Researcher: The surface this nanobody covers is a mostly helical patch on a response regulatory domain-containing protein from Pseudomonadota, where leucines and methionines lie beside acidic side chains.

The target sequence is: MGQRNAYARQVVLVVEDDPLLRMMAVDLVEDAGFDAVEACGADEAMEILDSRQDIDVLFTDVDMPGSMNGVGLANWARRANTPLGIVVTSGHHNPSEEVLPERSVFFPKPYDFTKVVDTLRLMTV

The starting nanobody is: QLQLVESGGGLVQAGGSMRLSCAASRNIFFLFMGWHRQAPGKQRELVAKIRGTRTKYADSVKGRFTISRDNTKNTVYLQMNSLKVEDTAVYYCAAADFFTQESYWGQGTQVTVSS

Predicted structure:
Amino acid sequence: MGQRNAYARQVVLVVEDDPLLRMMAVDLVEDAGFDAVEACGADEAMEILDSRQDIDVLFTDVDMPGSMNGVGLANWARRANTPLGIVVTSGHHNPSEEVLPERSVFFPKPYDFTKVVDTLRLMTV
Amino acid sequence: QLQLVESGGGLVQAGGSMRLSCAASRNIFFLFMGWHRQAPGKQRELVAKIRGTRTKYADSVKGRFTISRDNTKNTVYLQMNSLKVEDTAVYYCAAADFFTQESYWGQGTQVTVSS
């Protein structure tokens, strides 16, 4: 591993309103070799995405309170950032592909950690 | 259902040591576990987390605090050394269940560090 490594420089924005589930998701993302940035909901996530240009992937739960849920956030983020990777997870309903933005990937909870990491790596190539 | 019960808090002088324990009501093997704390007038913050043998710490406690687990006792520990007045807070044991995507908090235990 050299001084510059795609995985060492790739940044995932983790969006989850439950602080413990967010802690778990951050742990999984960091363990896979990414930097993690946290948001507790869509509004904070939008502020981060507006203020930073170095976010490579949005990893968001659907079921969040606030001005919009995670599907809403994903669609907003796609319009704001064309190259952004988008991964969405939910424990309640699987959104149809027509509601999720282009080039997004959905994982039902409980998600398969290995498949999530594989997807994050593919999105950052 | 998972119950988490903290113990070991109390009063300690600055520079001293204290060990907190968190007993879980069932097997902790597949749990993401950690300690959070909330000082008066502040937001609750992560102190340390453990999954299997992997541990991570907040910068403010790194080198002074150690998280560990004993799966045979379903217990997670926080060893706190070189305590500072700024460490005064209610400490909460926390767990997230990977399989059910459920989260759990303990009742909290007070740690007071006097100068």
């Amino acid at each position: 591993m050299g001084q510059r490594n795609a995985y060492a420089r790739q940044v995932v924005l983790v969006v989850e309103d439950d602080p413990l589930l967010r802690m778990m998701a951050v742990d999984l993302v960091e363990d896979a070799g990414f930097d993690a940035v946290e948001a507790c909901g869509a509004d904070e996530a939008m502020e981060i995405l507006d203020s930073r240009q170095d976010i490579d992937v949005l990893f968001t739960d659907v079921d969040m309170p606030g001005s919009m849920n995670g599907v809403g956030l994903a669609n907003w983020a796609r319009r704001a950032n064309t190259p952004l990777g988008i991964v969405v997870t939910s424990g309640h309903h699987n959104p149809s592909e027509e509601v999720l933005p282009e080039r997004s990937v959905f994982f039902p909870k409980p998600y398969d950690f290995t498949k999530v990491v594989d997807t994050l790596r593919l999105m950052t190539v | 259902q998972l119950q988490l019960v903290e113990s070991g808090g109390g009063l300690v002088q600055a520079g001293g040591s204290m060990r907190l324990s968190c007993a879980a009501s069932r097997n902790i093997f597949f749990l993401f576990m950690g300690w959070h704390r909330q000082a008066p007038g502040k937001q609750r913050e992560l102190v340390a987390k453990i999954r299997g043998t992997r541990t991570k710490y907040a910068d403010s406690v790194k080198g002074r605090f150690t998280i560990s687990r004993d799966n045979t006792k379903n217990t997670v520990y926080l060893q706190m050394n070189s305590l500072k007045v700024e460490d005064t807070a209610v400490y909460y044991c926390a767990a997230a269940d990977f399989f059910t995507q459920e989260s759990y908090w303990g009742q909290g235990t007070q740690v007071t560090v006097s100068s």

How do they meet?

Modeller: All the structures and binding effects here are computed, and none is measured. Numbering runs sequentially along each chain, without an antibody scheme. The binder's CDR3, with F32 of CDR1 and framework residues L46 and W105, covers a hydrophobic area that includes target L20, M23, M24 and F113. In CDR2, R51, R54 and K56 form salt bridges along the target's acidic strip of D27, E30 and D31.

Researcher: What does A95->F/S103->Q, in CDR3, do?

Modeller: Predicted affinity falls sharply. In the starting design, A95 only grazes target L20, while S103 rests against L20 and hydrogen bonds to target D18. The mutant has no reliable modelled pose, so its contacts are unknown. The larger side chains may not fit, but neither mutation can be blamed alone.

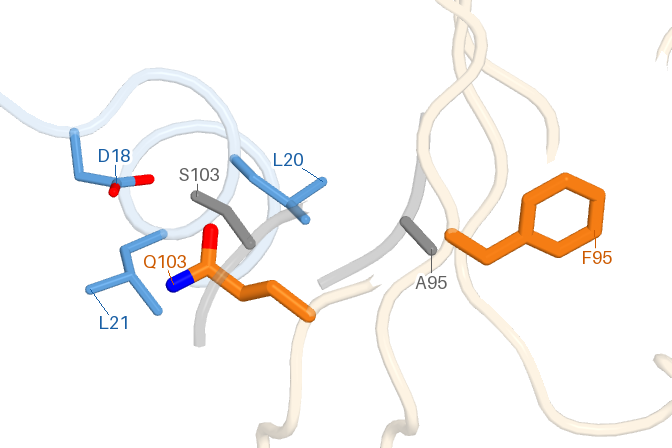
A95->F/S103->Q is shown with old side chains in gray, new ones in orange, and target D18, L20 and L21 in blue. Throughout, dashed lines are the polar contacts of just the one model drawn; the description keeps to bonds found in a majority of the models.

Researcher: And A94->V, at the base of CDR3?

Modeller: Predicted affinity holds about level. Valine touches target L20 as alanine does, and its extra methyl groups find no new partner. The starting design remains the current lead.

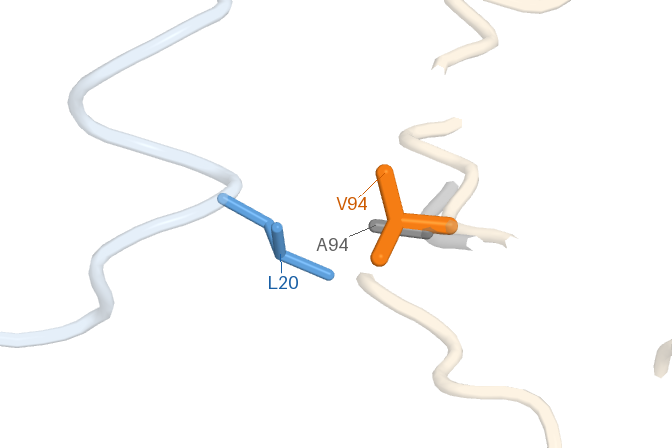
A94->V is shown beside target L20.

Researcher: What about F32->L/S103->T, across CDR1 and CDR3?

Modeller: Predicted affinity rises, and this mutant becomes the current lead. F32 lies against target M24, D27 and L28, whereas the smaller leucine meets M23 and D27. T103 keeps the contact with target L20 but lacks serine's hydrogen bond to D18. Elsewhere, binder H36 reaches target M23, K49 gains a salt bridge to target E30, and K56 settles against E30, although A96 loses target L20. The binder may be seating itself more comfortably, but the credit belongs to the pair of mutations.

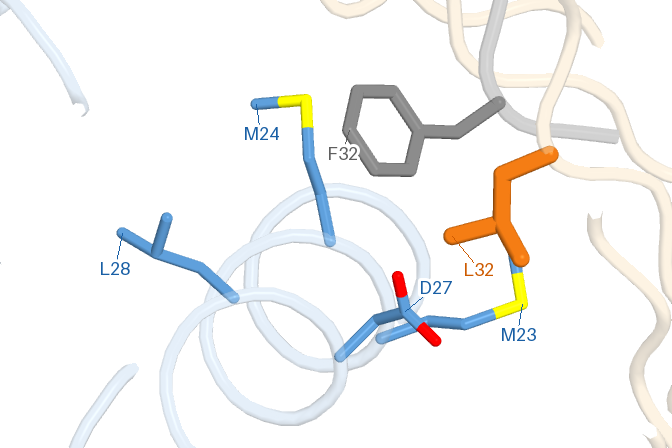
F32->L is shown with target M23, M24, D27 and L28.

Researcher: How does F98->M, in CDR3, fare on that background?

Modeller: It brings a rise in predicted affinity, so M98 joins the current lead. The phenylalanine contacts target M24, D27, L28 and F113. Methionine keeps the hydrophobic partners and leaves D27. A flexible chain may fit this spot more easily than a rigid ring.

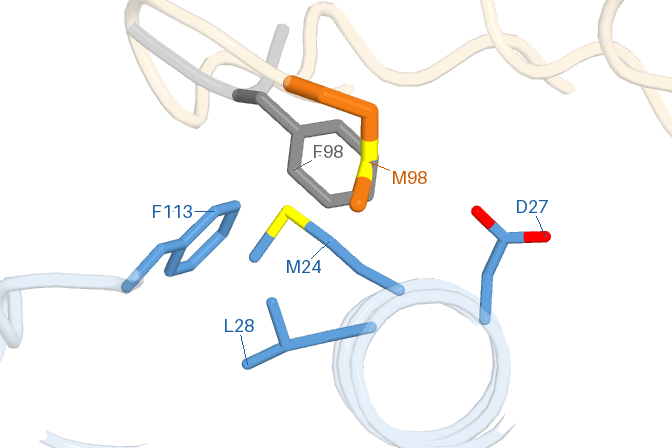
F98->M is shown with target M24, D27, L28 and F113.

Researcher: Back at the base of CDR3, what happens with A94->L?

Modeller: Predicted affinity falls steeply. Leucine reaches beyond target L20 to M23, but binder H36 loses its own contact with M23. The binder also gives up R54's salt bridge to target E30 and M98's contact with target L28. The added bulk probably disturbs neighbouring packing.

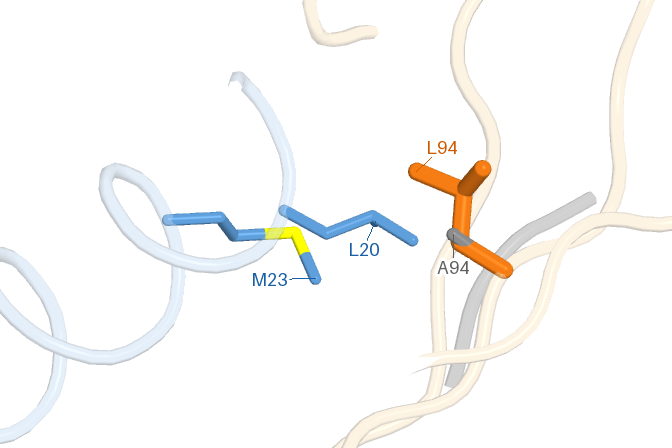
A94->L is shown with target L20 and M23.

Researcher: What comes of F30->N/M98->R, in CDR1 and CDR3?

Modeller: There is little change in predicted affinity. Binder position 30 has no lasting target contact as either residue. R98 exchanges methionine's contacts with target M24 and L28 for salt bridges to D27 and D31, and still touches F113. Meanwhile binder R54 loses its bridges to target D27 and E30, so gains and losses may cancel.

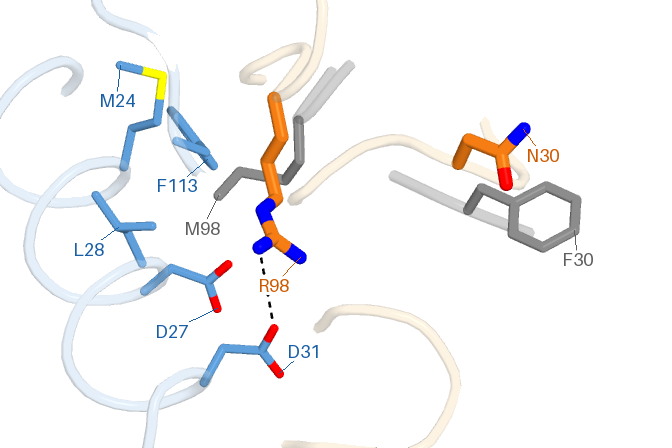
F30->N/M98->R is shown with target M24, D27, L28, D31 and F113.

Researcher: And M98->R alone?

Modeller: Again predicted affinity stays about where it is. Arginine makes the same exchange, and binder Q101 adds a contact with target Y111. R54 keeps its bridges this time, so their loss is unlikely to have hidden a benefit in the double mutant. Position 98 seems to straddle hydrophobic and acidic surfaces, able to use either. The current lead keeps M98.

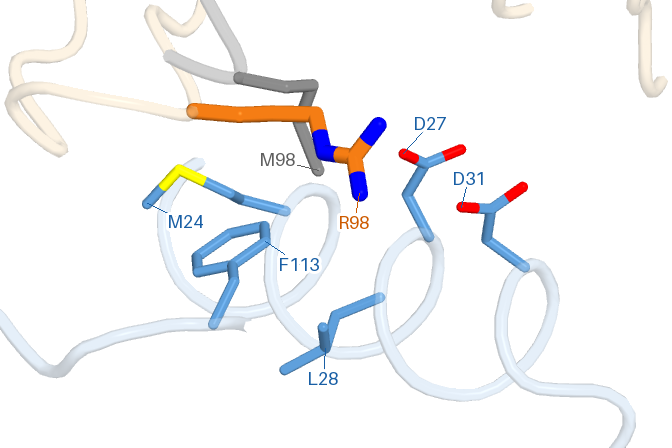
M98->R is shown with target M24, D27, L28, D31 and F113.

Researcher: What does L32->N do in CDR1?

Modeller: It causes a large fall in predicted affinity. Leucine sits against target M23 and D27, while asparagine touches M24 and hydrogen bonds to D27. Binder H36 and L46 also lose M23, and K49 loses its bridge to target E30. New contacts elsewhere with target L21, D27 and Y111 do not compensate. I infer that nonpolar cover over M23 is worth more than that hydrogen bond.

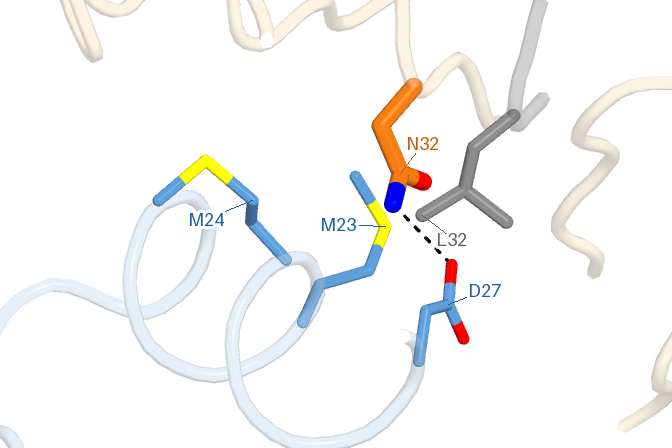
L32->N is shown with target M23, M24 and D27.

Researcher: And L32->K at the same position?

Modeller: Predicted affinity falls far below that of the current lead. No dependable pose emerges, so I cannot say what replaces leucine's contacts with target M23 and D27. Lysine might seem a natural partner for D27, but partly burying a charge beside the methionines may cost too much.

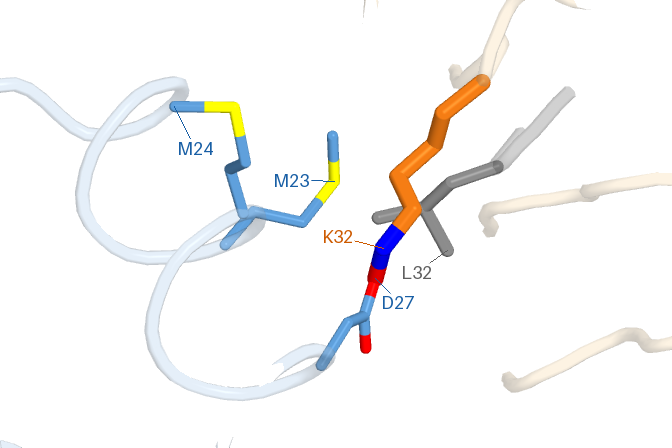
L32->K is shown with target M23, M24 and D27.

Researcher: In CDR2, how does R51->K/K56->N compare?

Modeller: The mutant has much the same predicted affinity and is not kept. K51 preserves arginine's salt bridges to target D27 and D31. The shorter, neutral N56 only brushes target E30, where lysine forms a bridge, and binder R54 loses its bridge to E30 too. These particular links to E30 appear dispensable, perhaps because water competes well for the charges.

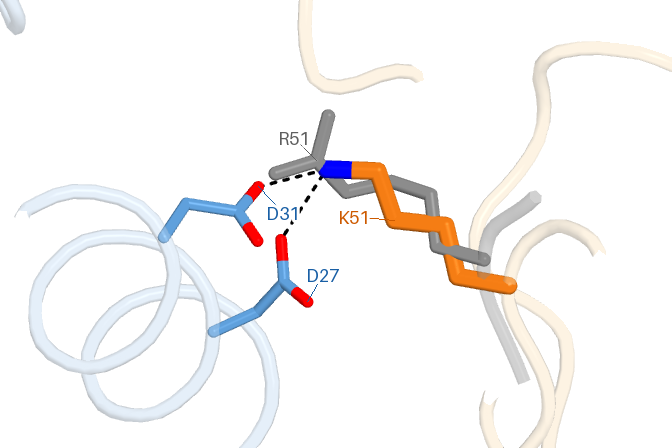
R51->K is shown with target D27 and D31.

Researcher: What about Y104->T, at the end of CDR3?

Modeller: Predicted affinity hardly moves. Both side chains merely skim target L20, which suggests the ring contributes little there. Binder M98 loses target L28 without evident cost. The current lead retains Y104.

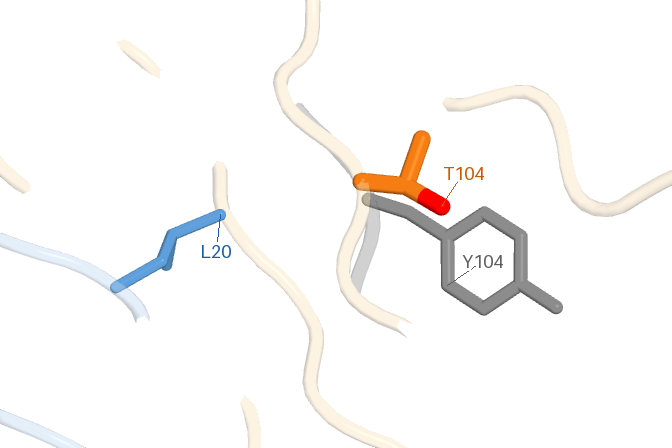
Y104->T is shown beside target L20.

Researcher: What is the effect of A94->F?

Modeller: Predicted affinity falls heavily. Like leucine, the ring extends from target L20 to M23. Binder Q101 and T103 pick up target Y111 and L21 respectively, but A96 loses target M24, and K49 and R54 lose their bridges to target E30. With valine tolerated and both larger residues penalized, space at position 94 looks limited.

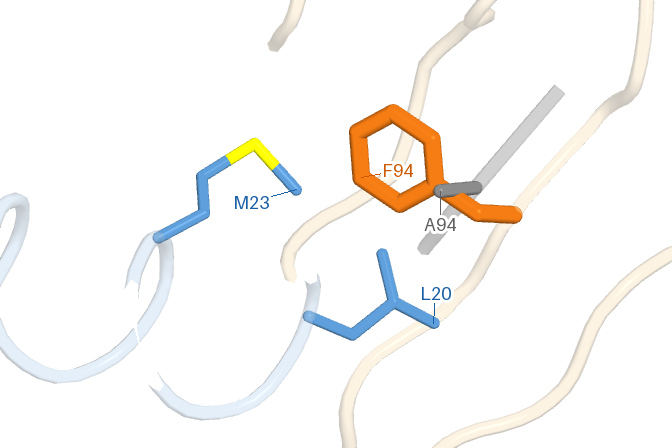
A94->F is shown with target L20 and M23.

Researcher: And A96->V, a little further along CDR3?

Modeller: Here predicted affinity rises, and V96 is carried into the current lead. Alanine touches only target M24, whereas valine spans L20 and M24. Binder L32 also gains M24 and T103 gains target L21, while R54's bridge to target E30 and M98's contact with target L28 disappear. The branched side chain plausibly fills a hydrophobic gap between successive turns of the target helix.

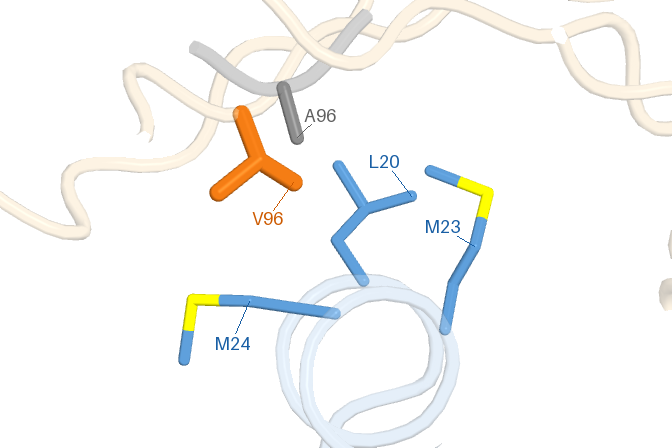
A96->V is shown with target L20, M23 and M24.

Researcher: How does M98->E fare?

Modeller: Predicted affinity is essentially unchanged, and M98 stays. Methionine lies against target M24 and F113, while glutamate scarcely reaches F113. Binder Q101 loses F113 as well, and K49 gains target D27. The contacts don't explain why this costs so little. Since methionine, arginine and glutamate all serve, the earlier gain may owe more to removing phenylalanine than to anything special about methionine.

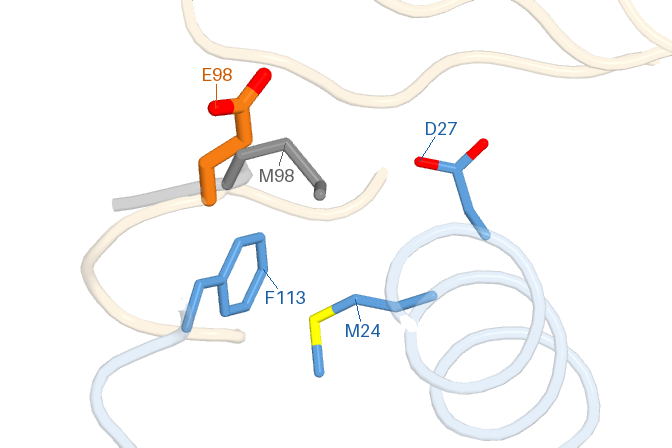
M98->E is shown with target M24, D27 and F113.

Researcher: What about E102->A, also in CDR3?

Modeller: It leaves predicted affinity about the same. Neither residue makes a persistent contact with the target, so there is probably little to gain or lose. The current lead keeps E102.

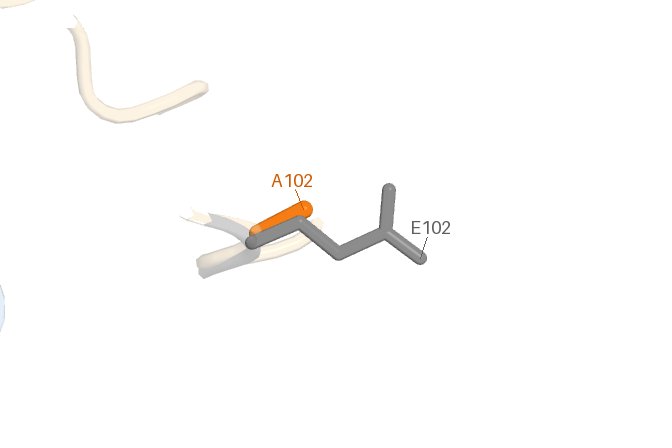
E102->A is shown with no target residue near enough to draw.

Researcher: And Q101->L/T103->P, on either side of it?

Modeller: A large fall in predicted affinity follows. Q101 touches target M24, P110 and F113 and hydrogen bonds to the backbone of Y111. Leucine keeps M24 and F113, but loses P110 and cannot make that bond. P103 keeps target L20 but loses L21, and binder R51 gains some packing against target D27. The missing hydrogen bond or proline's constraint on the loop could each be responsible, and this mutant cannot separate them.

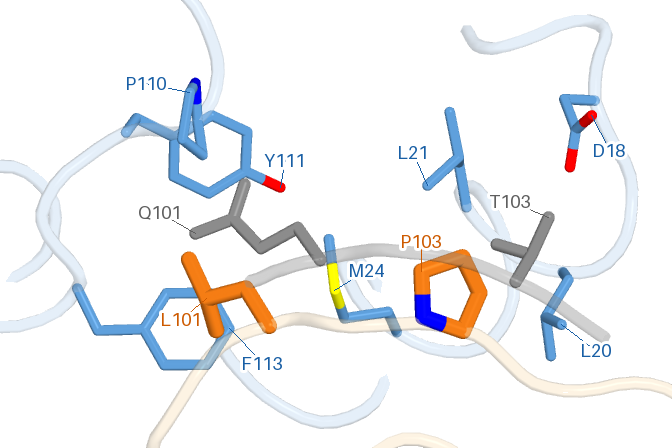
Q101->L/T103->P is shown with target D18, L20, L21, M24, P110, Y111 and F113.

Researcher: Which design is best overall?

Modeller: The one carrying F32->L/A96->V/F98->M/S103->T. Its predicted affinity is far above that of the starting nanobody, and its interface is modelled with confidence.

Its sequence is: QLQLVESGGGLVQAGGSMRLSCAASRNIFFLLMGWHRQAPGKQRELVAKIRGTRTKYADSVKGRFTISRDNTKNTVYLQMNSLKVEDTAVYYCAAVDMFTQETYWGQGTQVTVSS

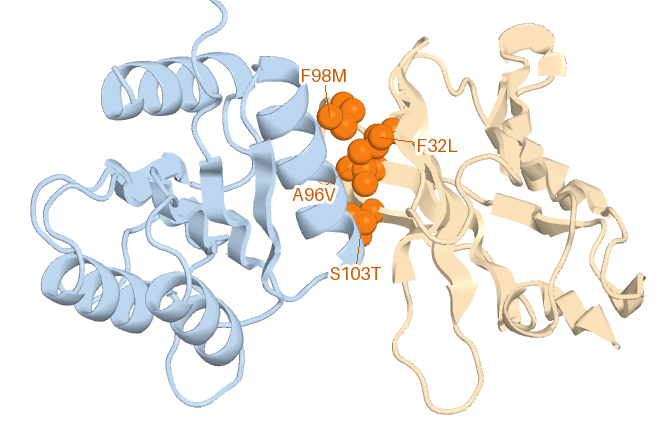
The whole final complex is shown with the target in pale blue, the binder in pale orange, and side chains that differ from the start as orange spheres.

Researcher: So what does this target want from a binder?

Modeller: The predictions favor closely fitted, modestly sized side chains over target L20, M23 and M24. On the binder, that means alanine or valine at 94, valine at 96, and leucine at 32 with threonine at 103, a pair whose benefit is seen only together. Framework H36 and W105 complete the cover, though neither is varied. Glutamine at 101 is worth keeping for its modelled hydrogen bond to the backbone of target Y111.

Along target D27, E30 and D31, the favored design places positive side chains at binder positions 49, 51, 54 and 56, although lysine at 51 with asparagine at 56 does about as well. Position 98 accepts flexible side chains of varied charge, and 30, 102 and 104 tolerate the mutations tried. The predictions argue against leucine or phenylalanine at 94, asparagine or lysine at 32, phenylalanine at 98, and the combinations A95->F/S103->Q and Q101->L/T103->P.